# Designing a minibinder against a DUF3862 protein

The target is a DUF3862 domain-containing protein from Cohnella nanjingensis, and the sequence used here may be just one domain of it. No binding measurements enter this account: every structure and every effect is a prediction.

Target sequence: MVLLTACGSSKGEDAKPSASASVQASQPAGDKDGVTITKEEYGKIESGMTYKEIIEIVGGEGDVLSEAGKKGDKNYASVVMYKGKGGVGASASFVFLNDELQTKSQLGLE

Starting design, 89 residues: QFPSYIFSLTNKGNFEIELRFTSFEGAKNIITAIKKQFEVQGLGELSEELEEIFEEALEAVEEKDERKLERLLRRLMRELEREVERLLQ

Structure prediction before any mutation:
Amino acid sequence: MVLLTACGSSKGEDAKPSASASVQASQPAGDKDGVTITKEEYGKIESGMTYKEIIEIVGGEGDVLSEAGKKGDKNYASVVMYKGKGGVGASASFVFLNDELQTKSQLGLE
Amino acid sequence: QFPSYIFSLTNKGNFEIELRFTSFEGAKNIITAIKKQFEVQGLGELSEELEEIFEEALEAVEEKDERKLERLLRRLMRELEREVERLLQ
Repeated sequence: MVLLTACGSSKGEDAKPSASASVQASQPAGDKDGVTITKEEYGKIESGMTYKEIIEIVGGEGDVLSEAGKKGDKNYASVVMYKGKGGVGASASFVFLNDELQTKSQLGLE
Repeated sequence: QFPSYIFSLTNKGNFEIELRFTSFEGAKNIITAIKKQFEVQGLGELSEELEEIFEEALEAVEEKDERKLERLLRRLMRELEREVERLLQ
């Protein structure tokens, strides 16, 4: 009589790290761009501005995190995020439609 | 002739958002991008309620139902305020 001690799983499971969904690009360089947005700069940004105008206010590019539609179309939308001055996780994000700012938001900026 | 909507929310200066909608053209893509924006700002554990509001807002855009979209956007702002307060408290 064969007793199968239910070692039914030789584990060949790859231990996939349960990386929390990192919405940021994994850039190990930290602050290599040196660009953070301040609450004062955020307040200067107004609906209808282009991304280029925002770059001039903040002093650099942010991260394009997502896009919807086709680039070049008037329905093209994009999300740009800046790391912010403030505590951990301080940030601002901007949603554009056809390169015109539609939505701005900030969390934790100083 | 879709009127311009501007919605704003401030939570004691710790969180601010301003939404601007000017037409049904592109509104579907803007709503999709706003959902992503909330996700990346640490509001990405959207409640089932917020998901429902986004889905209904997309339907209102497809139906070109301005009043429904306005009501849904106002509801979105209220639910977002609650979510932000929960996360920042």

The binder sits with its second strand alongside the target strand that runs from Gln102 to Leu107. Binder Asn14, Glu16, Glu18 and Arg20 form backbone hydrogen bonds with target Gly108, Gln106, Lys104 and Gln102, respectively. Between them, binder Phe15, Ile17 and Leu19 rest against target Leu107, Ser105 and Thr103. In the preceding loop, the backbone of binder Gly13 bonds to target Lys39 and Gln106.

The binder's first helix lies across the target's sheet, where Ile30 meets target Leu97 and Gln102, Val40 meets Leu65 and Met81, and Gln37 and Gln41 hydrogen bond to Ser93 and Ser105. Each candidate is built from and compared with the parent, the best design so far. All substitutions are in the binder.

Candidate 1. I17E is predicted to be tolerated, and the parent stays. Binder Ile17 lies against target Thr103 and Ser105, whereas the glutamate finds no lasting partner. The binder also adopts a different pose, so this is weak evidence that the original interface could accommodate a charge here.

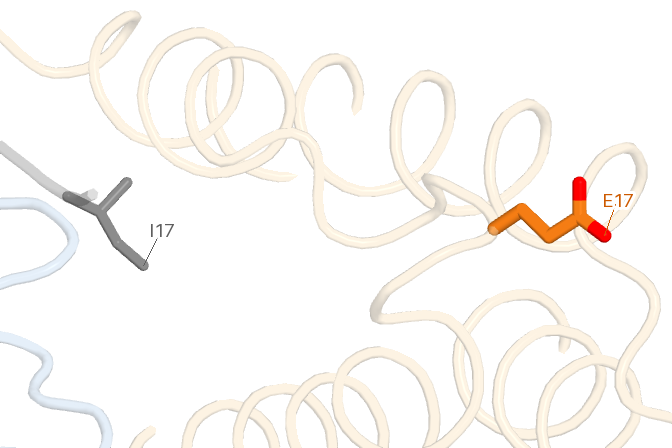
I17E, with the old binder laid onto the new pose, the old side chain gray and the new one orange; target residues, blue in these close-ups, are too distant to appear. Each close-up shows one of several predicted models, with close polar atoms joined by dashes; only those that persist from model to model count as bonds in the text.

Candidate 2. With F15E, L19A and Q37R, predicted affinity falls. The variant cannot be placed reliably, so only the old contacts offer clues. The substitutions remove hydrophobic cover from target Leu107 and Thr103 and put a long, charged side chain where binder Gln37 bonds to target Ser93 and Ser105. Any of these could be responsible.

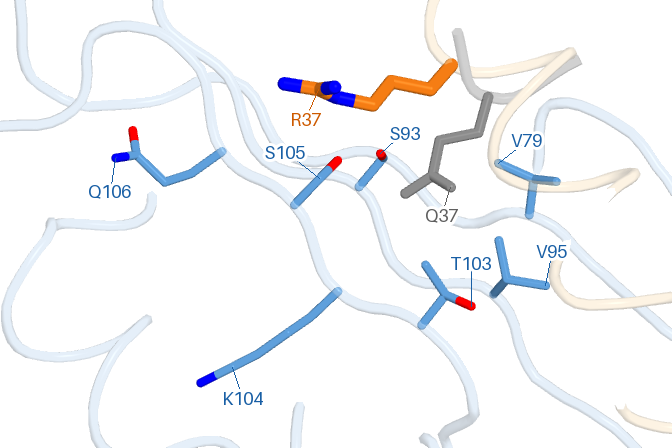
Q37R laid onto the earlier design's pose, near target Ser93, Val95 and Ser105.

Candidate 3. L19F, N29Q and L88N together leave predicted binding about the same and are not kept. Binder Phe19 meets target Thr103 as the leucine does. Gln29 trades the asparagine's contacts with target Ala68 and Asn75 for one with Ala77. Asn88 lets go of target Leu107, which binder Gln41 now reaches, while binder Ile17, Gly26 and Ile30 lose contacts. The interface seems able to absorb some rearrangement.

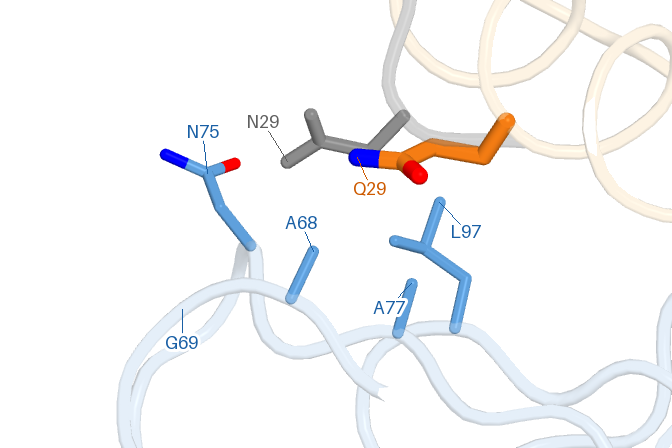
N29Q among target Ala68, Asn75, Ala77 and Leu97.

Candidate 4. The combination of F15Y, R20G and E25L is predicted to be damaging. No dependable pose emerges. In the parent, binder Arg20 pairs with target Gln102 and rests against it, and a glycine could loosen that end of the strand by removing the side chain and adding flexibility. But the new hydroxyl at position 15, or the lost charge at position 25 near target Lys74, could also contribute.

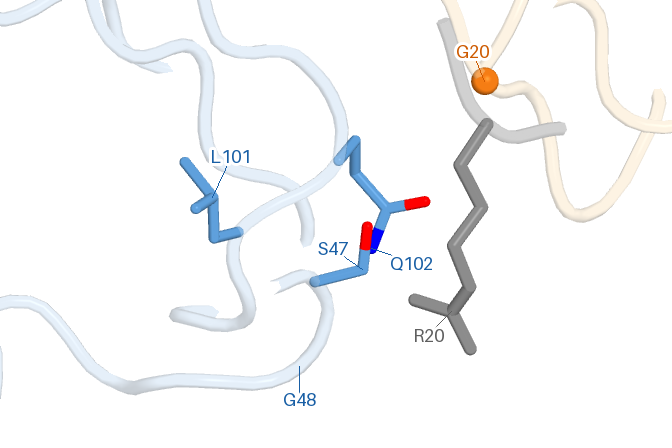
R20G near target Ser47, Leu101 and Gln102.

Candidate 5. F15V, E16P and A33I give a design that is inferior by the score. Its placement is too uncertain to read contacts from. Proline lacks the amide hydrogen used in strand pairing, so it probably disrupts binder Glu16's backbone link to target Gln106. Valine also offers target Leu107 less surface, and isoleucine may crowd the space where binder Ala33 grazes target Ala77, Val79 and Val95.

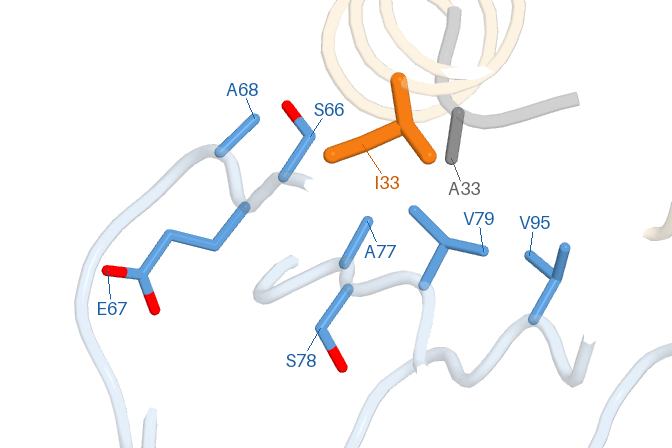
A33I facing target Ala77, Val79 and Val95.

Candidate 6. L88F is predicted to be harmless but brings no clear gain, so the parent stands. In the binder's third helix, phenylalanine takes over leucine's hydrophobic contact with target Leu107. Elsewhere, binder Ile30 shifts from target Leu97 to Val95, and the links from binder Ile17 to Thr103 and Gly26 to Asn75 disappear. Position 88 appears permissive, having also accepted asparagine in candidate 3.

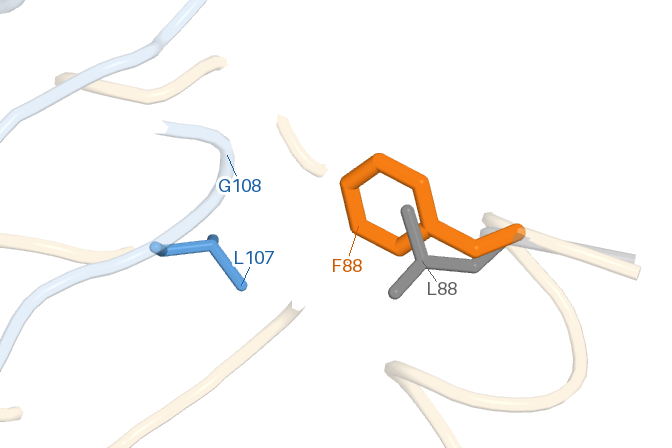
L88F beside target Leu107 and Gly108, with the old binder laid onto the new pose.

Candidate 7. With I30V, predicted affinity rises, and this design becomes the parent. Valine keeps isoleucine's contacts with target Leu97 and Gln102 while being one carbon smaller. No new partner accounts for the gain. One possibility is that the shorter branched side chain lets the helix settle more comfortably against the sheet.

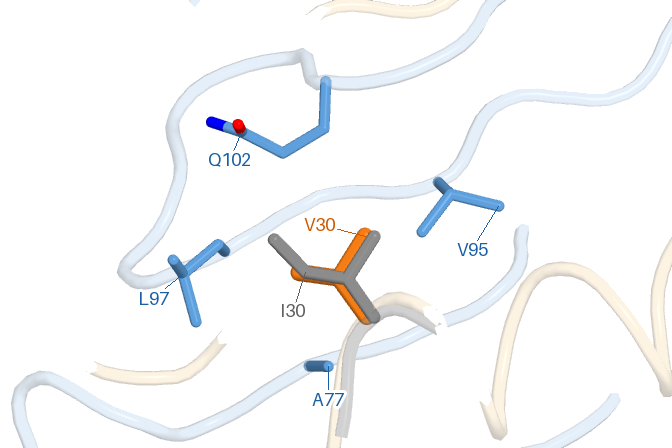
I30V among target Ala77, Val95, Leu97 and Gln102.

Candidate 8. Predicted binding is weaker with K12R and V84A. Binder residue 12 has no lasting target contact as either lysine or arginine, and Ala84 only brushes target Leu107, which Val84 does not steadily reach. The contacts do not explain the loss, though a smaller residue at 84 might give the binder's own fold less support.

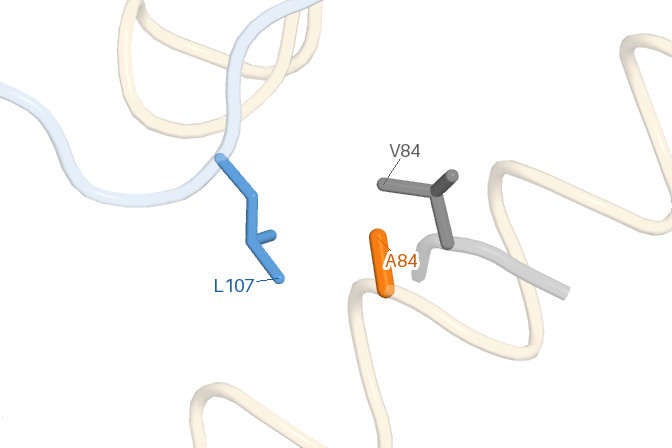
V84A near target Leu107.

Candidate 9. Pairing K12R with G13P is predicted to be harmful. Arg12 again stays clear of the target. Binder Gly13's backbone hydrogen bonds to target Lys39 and Gln106 vanish, and a new salt bridge from binder Glu16 to Lys39 does not appear to compensate. Proline's rigid ring is a plausible cause, although this pair cannot isolate it.

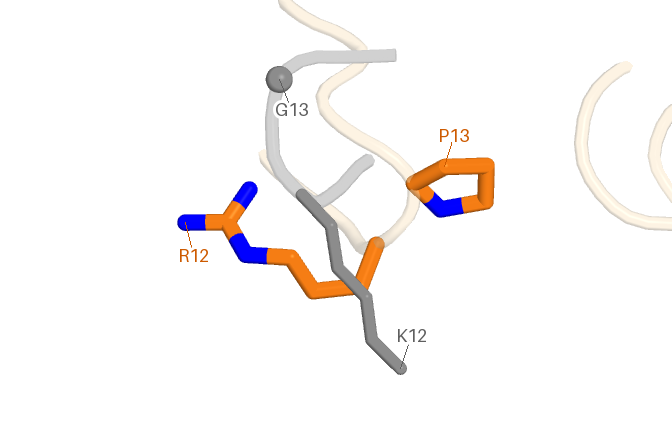
G13P and K12R, with the old binder laid onto the new pose and no target residue close enough to draw.

Candidate 10. S8T, T10E and N11M make little difference to predicted affinity, and the parent is retained. All three lie in the binder's first strand and have no steady contact with the target before or after. The nearby loop rearranges, with binder Asn14 taking over from Gly13 in bonding to target Lys39 and Gln106. Keeping those partners satisfied may explain the even result.

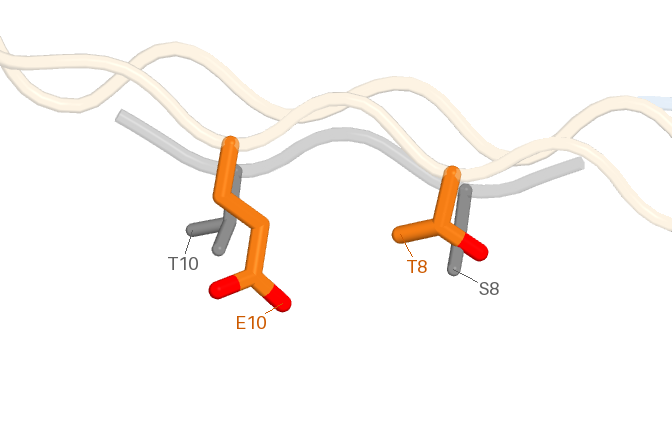
S8T and T10E, with no target residue within drawing range.

Candidate 11. Introducing V30A and E85R makes predicted binding weaker. Binder Ala30 gives up valine's contacts with target Leu97 and Gln102 and only skims Thr103. Residue 85 is away from the target in both forms. Alanine may be too small to fill the site in this pose, but the charge reversal at 85 could also affect the binder itself.

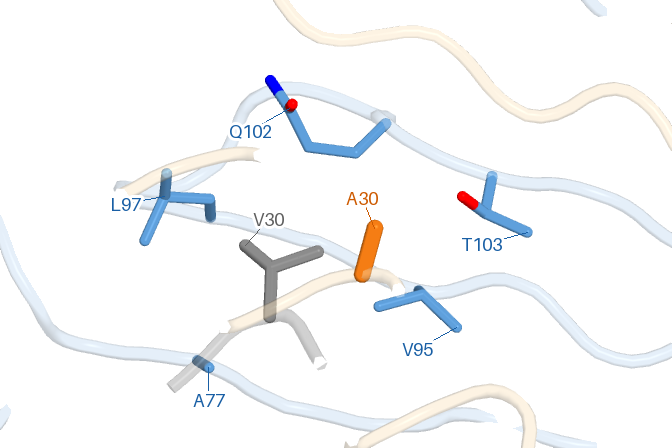
V30A near target Val95, Leu97, Gln102 and Thr103.

Candidate 12. For F15Y with E16A, predicted affinity falls. Binder Tyr15 still covers target Leu107. Ala16 keeps the backbone pairing with target Gln106 but loses glutamate's contact with Tyr42 and the hydrogen bond to Ser105, and binder Gly13 no longer bonds to Gln106. This hints that the side chain at 16 helps organize this end of the interface, though the tyrosine may share responsibility.

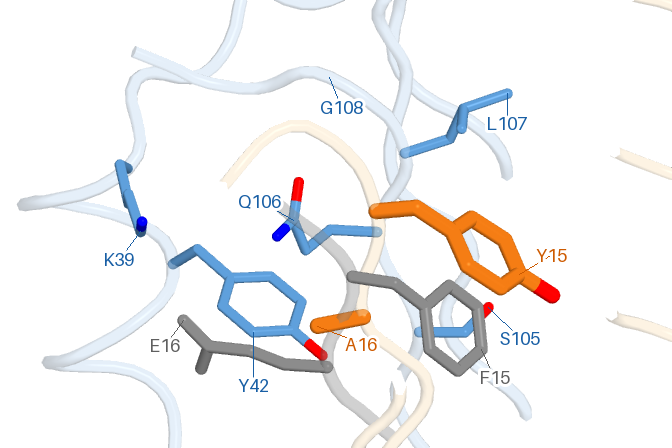
E16A and F15Y with target Lys39, Tyr42, Gln106 and Leu107.

Candidate 13. E16L plus Q37I is far inferior by the score, and no trustworthy pose is found. In the parent, binder Gln37 hydrogen bonds to both the backbone and the side chain of target Ser93. An isoleucine side chain can do neither, and its branching suits a helix less well. Leucine also removes the charge beside target Tyr42 and Gln106, so the loss may have more than one source.

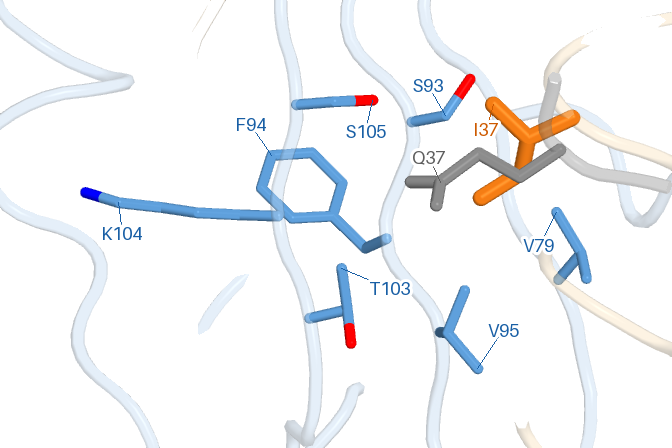
Q37I facing target Val79, Ser93, Val95 and Ser105.

Candidate 14. E16L combined with V30A is predicted to be tolerated, without displacing the parent. The strand slips by two residues: binder Leu16 pairs with target Lys104 instead of Gln106, and Asn14 moves from Gly108 to Gln106. Gly13 loses its bonds, and Ala30 only grazes target Ala77, Val95 and Leu97. Both substitutions have appeared in poorer designs, so their acceptance here may depend on this alternative alignment.

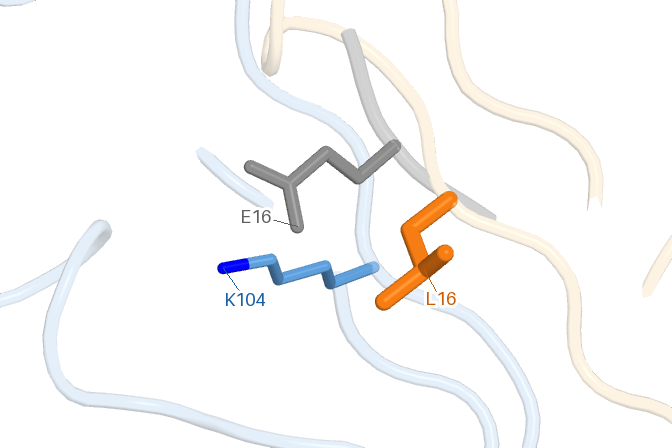
E16L beside target Lys104, with the old binder laid onto the new pose.

Candidate 15. G13P on its own is predicted to be damaging. As in candidate 9, the backbone bonds from binder residue 13 to target Lys39 and Gln106 are lost. Binder Glu16 gains a salt bridge to Lys39 and Gln37 reaches target Val79, apparently without making up the difference. Proline alone is therefore enough to lower predicted affinity, probably because the loop needs a backbone shape or amide hydrogen that it cannot supply.

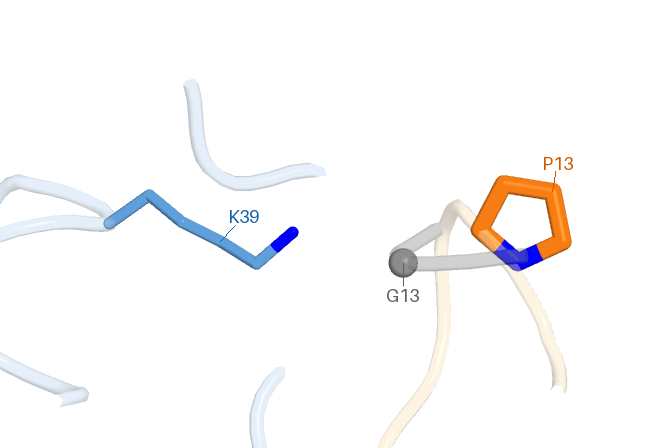
G13P next to target Lys39.

Candidate 16. With E16R, E25I and V40P, predicted binding is weaker. The strand slips again, pairing binder Arg16 with target Lys104 and moving Phe15 from target Leu107 to Ser105. Binder Ile25 gains a contact with target Asn75, but Pro40 loses valine's hold on Leu65 and Met81 and may distort the helix. A similar slip is neutral in candidate 14, so it is unlikely to be the whole explanation.

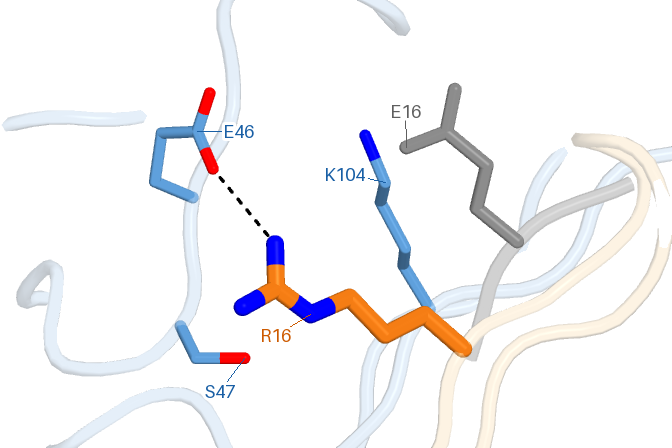
E16R near target Glu46, Ser47 and Lys104, with the old binder laid onto the new pose.

Candidate 17. S8T and G42L are predicted to be advantageous, and both pass into the new parent. Neither position steadily touches the target, yet binder Glu16 gains a salt bridge to target Lys39. Threonine suits a strand better than serine, and leucine suits a helix better than glycine, so the pair may steady the binder's fold. Their separate contributions are unknown.

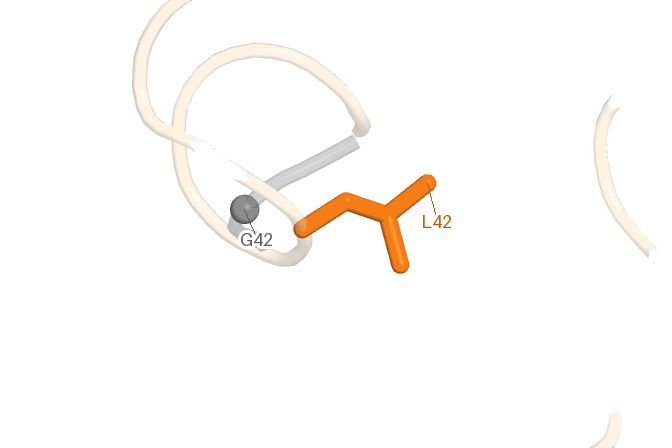
G42L, with no target residue near enough to draw.

Candidate 18. Adding T10E, N11M and K12R yields a design that is superior by the score and becomes the parent. None of them makes a lasting target contact. Binder Gln41, however, now nestles against target Ala92 and Ser93 and bonds to the backbone of Ser105. The Glu16 salt bridge is lost, as is the packing of binder Gln37 against Ser93 and Val40 against Met81. The benefit seems indirect and dependent on context, since all three substitutions appear in earlier candidates that bring no gain.

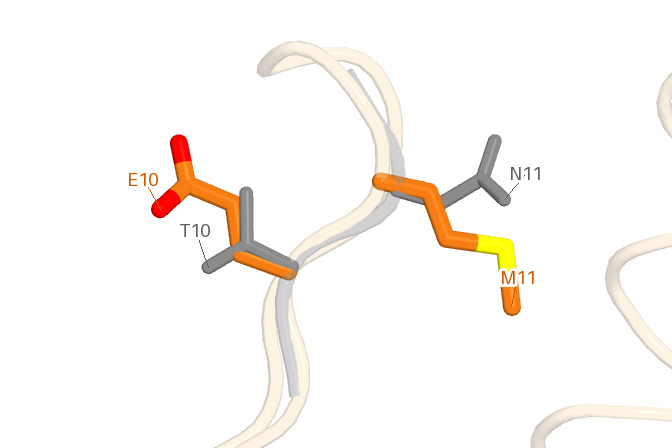
T10E and N11M, with no target residue in drawing range.

Candidate 19. Y5R is predicted to be harmful. Binder residue 5 has no steady target contact in either form, but Gln41 loses its close fit against target Met81, Ala92 and Ser93. Added contacts from binder Glu18, Val30 and Gln37 do not seem to offset this. The tyrosine may help hold the binder in a shape that presents its helix well.

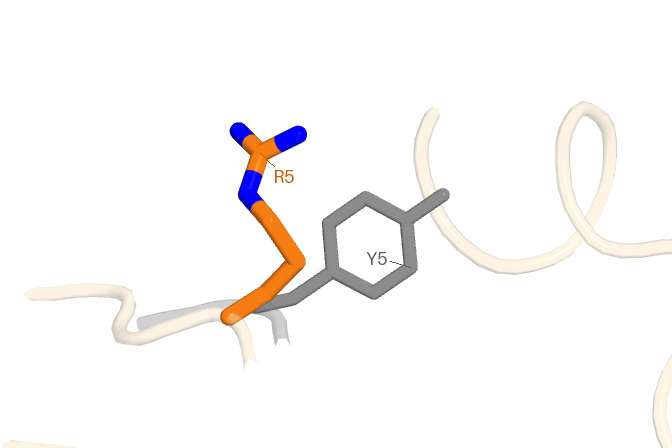
Y5R, with no target residue close enough to show.

The best design overall is candidate 18, which carries S8T, T10E, N11M, K12R, I30V and G42L. Its predicted binding is far stronger than that of the starting design, and its interface is modelled with confidence.

Final sequence: QFPSYIFTLEMRGNFEIELRFTSFEGAKNVITAIKKQFEVQLLGELSEELEEIFEEALEAVEEKDERKLERLLRRLMRELEREVERLLQ

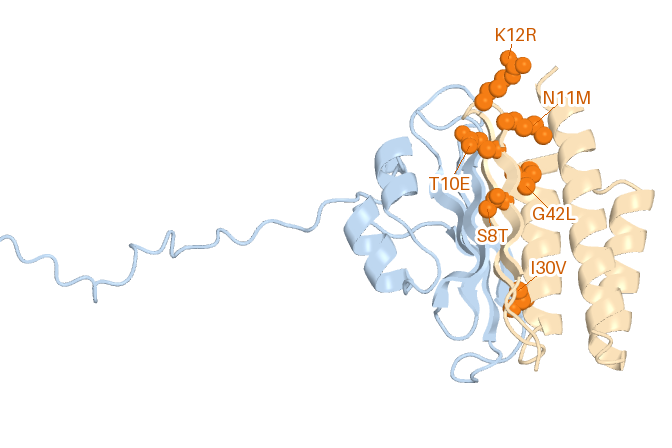
The whole final complex, with the target pale blue, the binder pale orange and side chains that differ from the start as orange spheres.

## What this target wants from a binder

The predictions favor a strand that pairs with target Gln102 through Gly108, using the backbones of binder residues 14, 16, 18 and 20. Glycine at 13 lets the preceding loop bond to target Lys39 and Gln106. The best design has hydrophobic side chains at 15, 17 and 19 over target Leu107, Ser105 and Thr103, although 17 can change if the pose does. Glutamate at 16 meets target Tyr42 and Gln106, and wherever a replacement gives a readable pose, that position either loses contacts or shifts along the strand.

On the helix, the predictions favor compact hydrophobic residues around a polar center. Valine is preferred to isoleucine at 30 against target Leu97, while Ala33 and Ile34 meet Val95, and Val40 meets Leu65. Glutamines at 37 and 41 suit the serine-rich patch of target Ser91, Ser93 and Ser105. At the edge, binder Glu25 forms a salt bridge with target Lys74, and Gly26 and Asn29 bond to Asn75.

The clearest substitutions to avoid are proline at 13 and arginine at 5, each predicted to be harmful alone. Proline at 16 or 40, glycine at 20 and replacing Gln37 are also suspect, though tested only in combination. Finally, the predictions reward attention to residues away from the interface: of the retained substitutions, only I30V steadily touches the target, and the others probably act through the binder's own shape.